# Editing a minibinder against dihydrofolate reductase

The target is a dihydrofolate reductase from a viral metagenome.

Target sequence: MELIVAFAKNGVIGNNNEIPWHVPEDLIRFKHMTLGQVIVMGRKTFESLPNGPLKNRVHIVLTRAPVISSNTNVVFVNTENLKQTLEQYHKTHKIFVIGGREIYDLLIDYCEVIHITLIDIEPEGDVIFSYDIKYFLRNYMLFYESNLFESTNGGVPYKYYTFYKK

Starting binder: MSEVEKELAKKLGKGYFNVAKSLVAYDIRGSKKEFKDIPREVLEFLKSYGAPTSEEDFDEALELLEKWAKEFEKR

A model of the two together, with the target as the first chain:
Amino acid sequence: MELIVAFAKNGVIGNNNEIPWHVPEDLIRFKHMTLGQVIVMGRKTFESLPNGPLKNRVHIVLTRAPVISSNTNVVFVNTENLKQTLEQYHKTHKIFVIGGREIYDLLIDYCEVIHITLIDIEPEGDVIFSYDIKYFLRNYMLFYESNLFESTNGGVPYKYYTFYKK
Amino acid sequence: MSEVEKELAKKLGKGYFNVAKSLVAYDIRGSKKEFKDIPREVLEFLKSYGAPTSEEDFDEALELLEKWAKEFEKR
């Protein structure tokens, strides 16, 4: 599996169920990577999607409540059937773990590739990613590191890292 | 930045320049695509978002991104 996360310099990934920055270029990159594939998330992250389910992607949503979906691109799972569901989709698709924090913590050890957008600001936030860049530099193989760039929207500084599992 | 990277940034703009490199790097290792096809496919994707803005700029950006991709693969 692969993990995609954008986190701030202070570790923030969310505030009040929203992303506390706007980097449109990162959304374009996310779309290229995930289009036609599977994205795995928690219920809070799924409900935070501003326009509902993302087009042309299968959503695997971890929740405790039994839910029957009429949308063939949205699959609700619990902890008992999560692994079997992921194994089945992995036969034909890439799988991207997209959050939130609890889902990252649950699944990061099953991810062979870690895609990081480091947002080089310190926003206020109530959700903190469990890991920092030093953790990945120490425990993973660095494949790609971009220069620091400013977003076209408000000049937000950001950079990309890609790590592979040792 | 290298001269290839400076010229590519002029053709794409700074925001799309950074995305283009990141996506080529991703596709080289993370996809089943043929290496020779990756730069064009990335630029066609970005064209749908408005950069490059002309066919001449597209062709020039493609040549530059192909050069960049070859240098990246050697690393």

Every structure and outcome here is a computed prediction, not an experimental measurement.

## S22I+L23T

What is the binding consequence of S22I+L23T?

A steep predicted decline from the baseline, which for now is the starting design. In binder helix 2, S22 hydrogen-bonds to target R29 and packs against Y160, while L23 rests on target R29 and H32. The variant has no reliable pose. Removing a hydroxyl and shortening a hydrophobic side chain could each be costly.

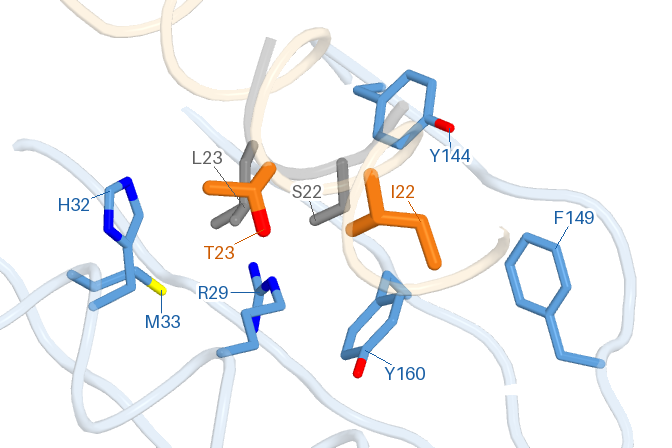
S22I+L23T near target R29, H32, Y144 and Y160, with old side chains gray, new ones orange and target residues blue. Dashes in these pictures mark polar contacts in a single prediction; the discussion ignores those that don't recur across predictions.

## D27L

How does D27L affect the bound state?

It is predicted to be greatly destabilised. Binder D27, in helix 2, hydrogen-bonds to target H32. Leucine cannot make that bond, and the model no longer places the binder with confidence. The bond may matter in this particular design.

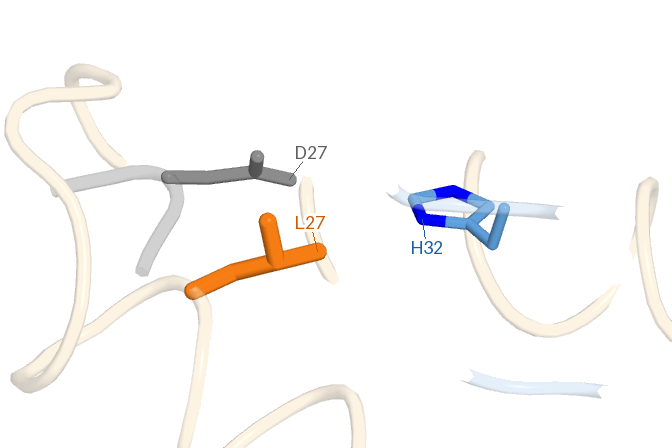
D27L beside target H32.

## Y49R

If Y49R is the only difference from the baseline, does binding stay the same?

No, it is predicted to weaken. Y49, in binder helix 3, packs against target I28 and hydrogen-bonds to K31. Arginine still reaches I28, but it loses the bond and brings a positive charge close to K31, probably an unfavorable exchange.

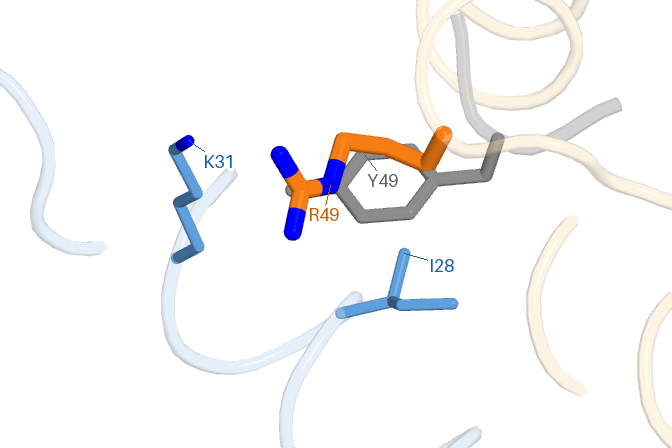
Y49R with target I28 and K31.

## M1S+R29L

Would you keep M1S+R29L or drop it?

Drop it; predicted binding suffers badly. Binder M1 only grazes target N147, whereas binder R29, in the loop after helix 2, lies against target F143 and Y164. No dependable pose remains. Arginine suits aromatic neighbors, so its loss is the likelier cause, though the edits are not separated.

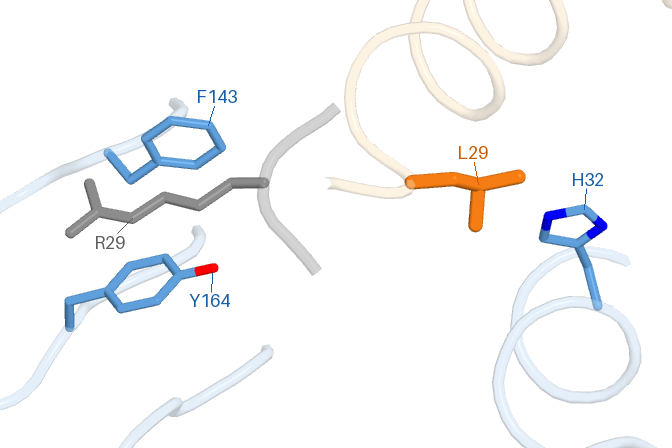
R29L near target H32, F143 and Y164, with the variant laid onto the earlier design's pose.

## F72H

Does F72H bind less well than the baseline?

Yes, far less well in the prediction. F72, in binder helix 4, packs against target F143 and Y144. With the smaller, more polar histidine, the binder's placement becomes uncertain, suggesting that this aromatic patch needs a hydrophobic partner.

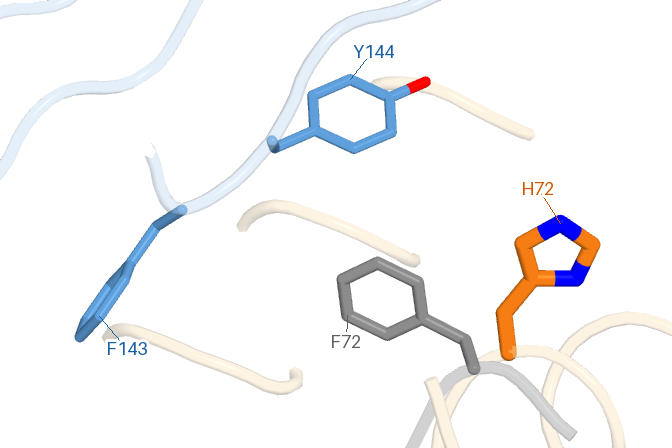
F72H beside target F143 and Y144.

## P39A

Does the binder bind better with P39A?

Yes, predicted binding improves, and this variant becomes the baseline. Neither proline nor alanine at this position in helix 3 keeps steady contact with the target. Elsewhere, binder Y26 gains packing and a hydrogen bond with target E2, and binder R29 bonds to target Y164. Y26 also leaves target M33, and hydrogen bonds are lost from binder D27 to target H32 and from the binder's G30 backbone to target K94.

Replacing the rigid proline may let the binder settle differently, but these trades do not clearly explain the gain.

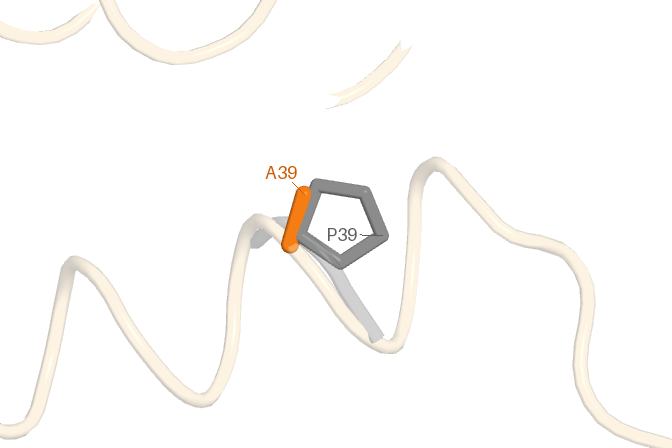
P39A, with no target residue close enough to be drawn.

## Y16E+L46F

What does Y16E+L46F do to binding?

It causes a large predicted decline. Y16, in binder helix 2, packs against target E25 and I28, but glutamate there makes no lasting contact and may be repelled by E25. In helix 3, F46 packs against I28, which L46 only brushes. That added contact seems unable to make up for the tyrosine.

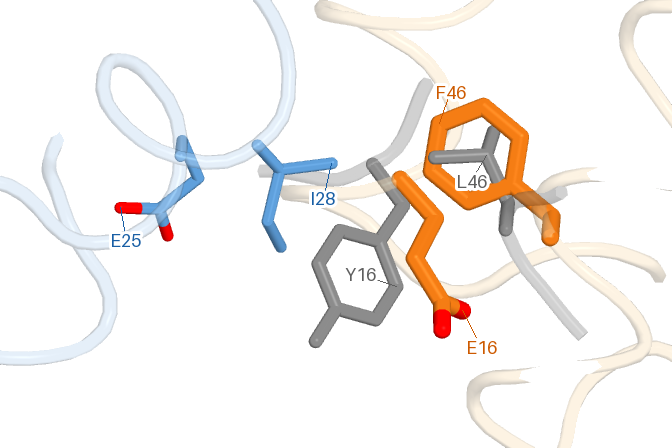
Y16E+L46F with target E25 and I28.

## A25E

How would you characterise the impact of A25E on the bound state?

The modelled complex is strongly destabilised. A25, in binder helix 2, sits against target Y144, and glutamate leaves no trustworthy pose. A larger, charged side chain probably fits poorly against that ring.

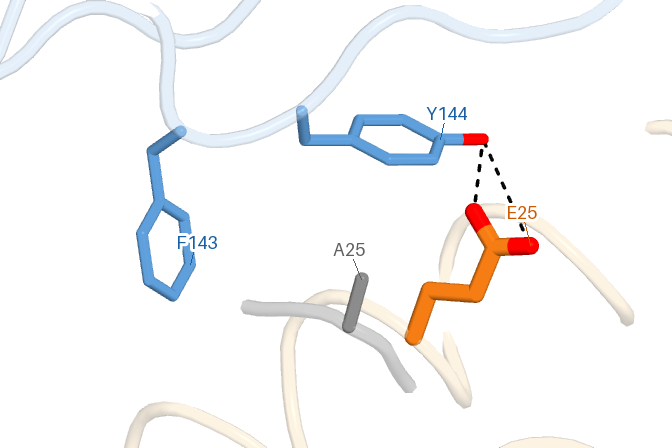
A25E near target F143 and Y144.

## V19A+F45K

With V19A+F45K as the only difference, does binding hold steady?

No, it is expected to fall sharply. V19, in binder helix 2, packs against target E25 and R29, and F45, in helix 3, covers target I28, K31 and H32. The variant cannot be placed confidently. Alanine offers less packing surface, and lysine swaps a ring for a positive charge near K31; either could be responsible.

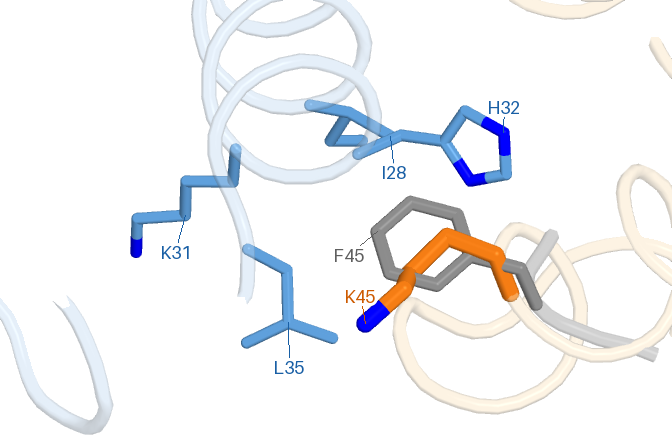
F45K among target I28, K31, H32 and L35.

## N18Y+R75P

Is N18Y+R75P one to keep or to drop?

Drop it; computed binding is much poorer. N18, in binder helix 2, fits against target F149 and Y160, while the binder's terminal R75 hydrogen-bonds to the backbone of target F143. No convincing pose survives. Tyrosine may crowd its site, and proline lacks arginine's hydrogen-bond donors, but their shares in the loss are unknown.

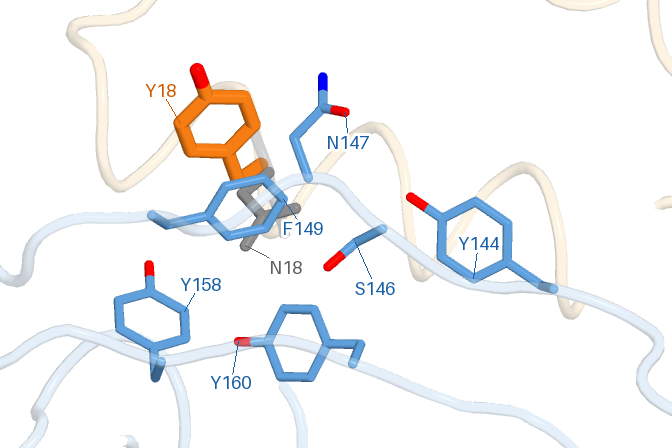
N18Y near target Y144, F149, Y158 and Y160.

## N18D+R29L

Does N18D+R29L bind less well than the baseline?

Yes, it is predicted to bind less well. Binder D18 keeps target F149 but loses Y160. Binder L29 packs against target V113 and F143, giving up arginine's packing and hydrogen bond with Y164. Binder Y26 picks up target M33 and F96, yet this apparently does not offset the losses at the two edited sites.

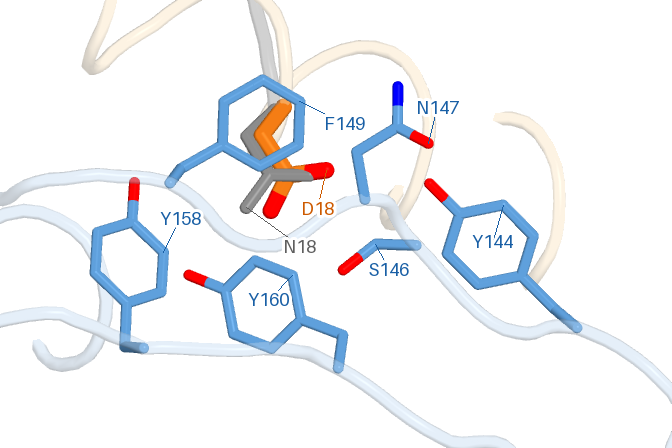
N18D near target Y144, F149, Y158 and Y160.

## Y49F

Is binding better with Y49F?

No, it is predicted to be far worse. Phenylalanine keeps the ring that binder Y49 sets against target I28 but lacks the hydroxyl that bonds to K31, and the pose becomes unreliable. Together with Y49R, this suggests that the hydrogen bond matters and packing alone is insufficient.

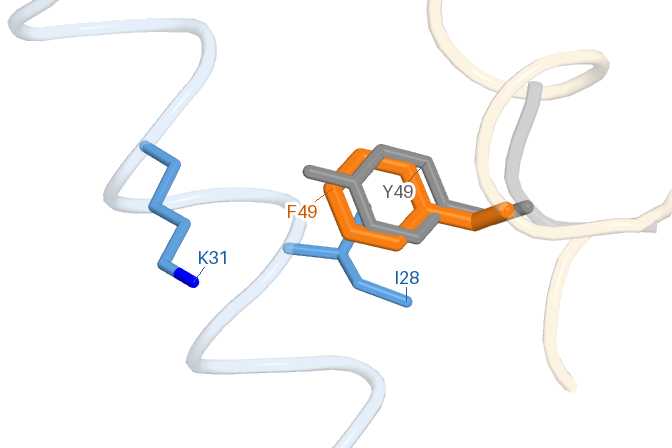
Y49F with target I28 and K31.

## V42E

What is the effect of V42E on binding?

A predicted decline. V42, in binder helix 3, makes only glancing contact with target H32, while glutamate both packs against it and hydrogen-bonds to it. These gains do not explain the result; partly burying a polar group may cost more than the bond returns.

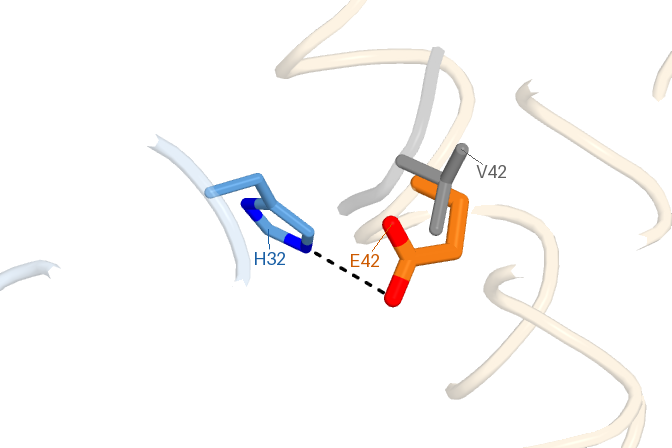
V42E beside target H32.

## A25I+R29Q

What happens to the bound state with A25I+R29Q?

It is destabilised in the prediction. Binder I25 adds target F143 to alanine's contact with Y144, while binder Q29 keeps F143 but loses Y164 entirely. Binder Y26 gains target M33 and F96, and binder D27 regains its bond to target H32. Losing Y164 is a plausible cause, as in N18D+R29L, but isoleucine's bulk cannot be ruled out.

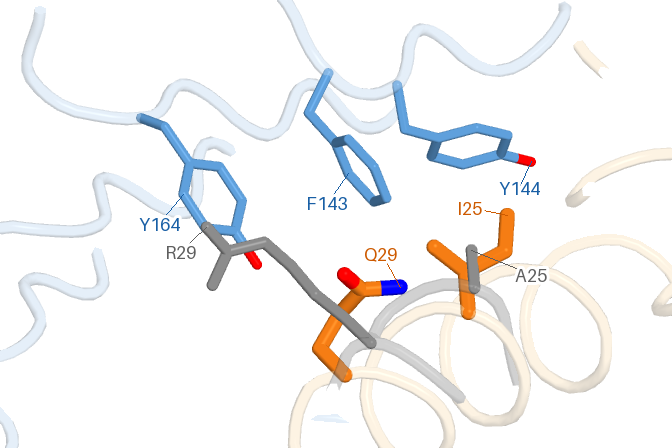
A25I+R29Q with target F143, Y144 and Y164.

## V42Q

If V42Q is the sole change, is binding unchanged?

No, it is predicted to decrease. Unlike valine, glutamine hydrogen-bonds to target H32, but binder F45 loses its packing against target K31. Since neutral glutamine and charged glutamate both fare worse, length or polarity seems a likelier problem than charge alone.

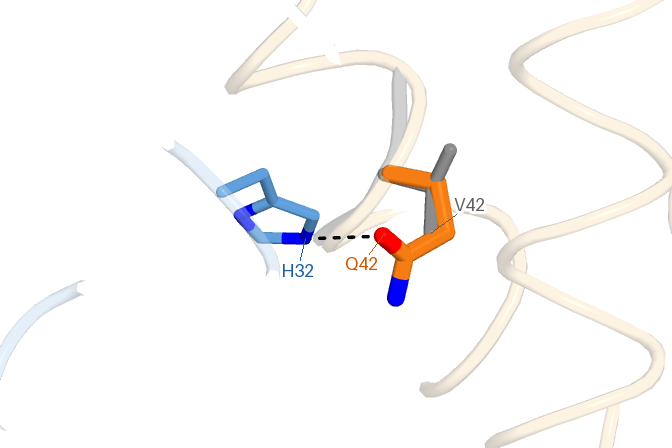
V42Q beside target H32.

## K14E+D27L

Would you keep K14E+D27L or drop it?

Keep it; predicted binding improves, making this the baseline. In binder helix 2, E14 packs against target F149, which K14 only skims. Binder position 27 just brushes target H32, whether it holds aspartate or leucine. Binder R29 loses its hydrogen bond to target Y164 but still packs there.

D27L alone does great harm to the starting design, but D27's bond to H32 is already absent after P39A, so leucine may now cost little. Neither edit can be credited separately.

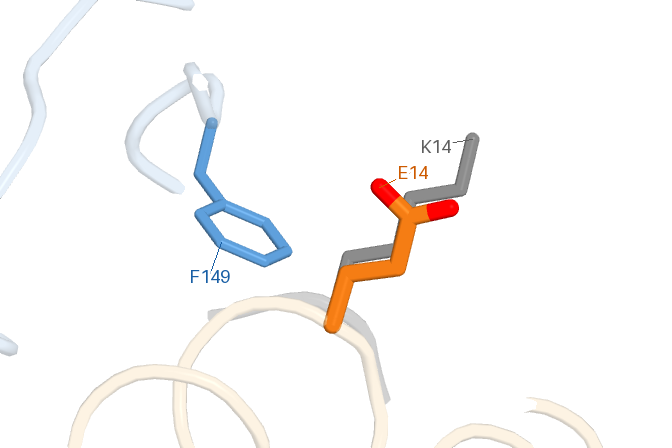
K14E beside target F149.

## What the target wants from a binder

The best design combines K14E+D27L+P39A. It has a confidently modelled interface and is predicted to bind far better than the start.

Final binder: MSEVEKELAKKLGEGYFNVAKSLVAYLIRGSKKEFKDIAREVLEFLKSYGAPTSEEDFDEALELLEKWAKEFEKR

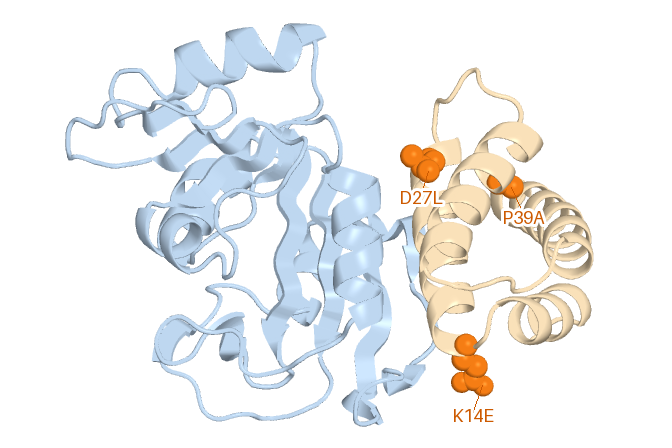
The final complex, with the target pale blue, the binder pale orange and side chains that differ from the start as orange spheres.

Against the target helix bearing E25, I28, R29, K31 and H32, the predictions favor aromatic residues at binder positions 16 and 45, aliphatic ones at 19 and 23, and serine at 22, though these are changed only in paired edits. The evidence is more direct for binder Y49, with its ring on target I28 and its hydroxyl bonded to K31.

Against the target's aromatic surface of F143, Y144, F149, Y160 and Y164, they favor phenylalanine at binder position 72, a small nonpolar residue at 25, asparagine at 18 and an arginine at 29 long enough to reach Y164. Binder F17, W68 and Y26, the last bonded to target E2 and K94, also carry the interface but are never varied. Away from the target, alanine is preferred to proline at binder position 39.

The predictions argue against charge at binder position 25, positive charge near target K31, a polar ring at binder position 72 and long polar side chains at 42. An added hydrogen bond does not guarantee a better design, and an edit that fails in one setting can be part of a predicted improvement in another.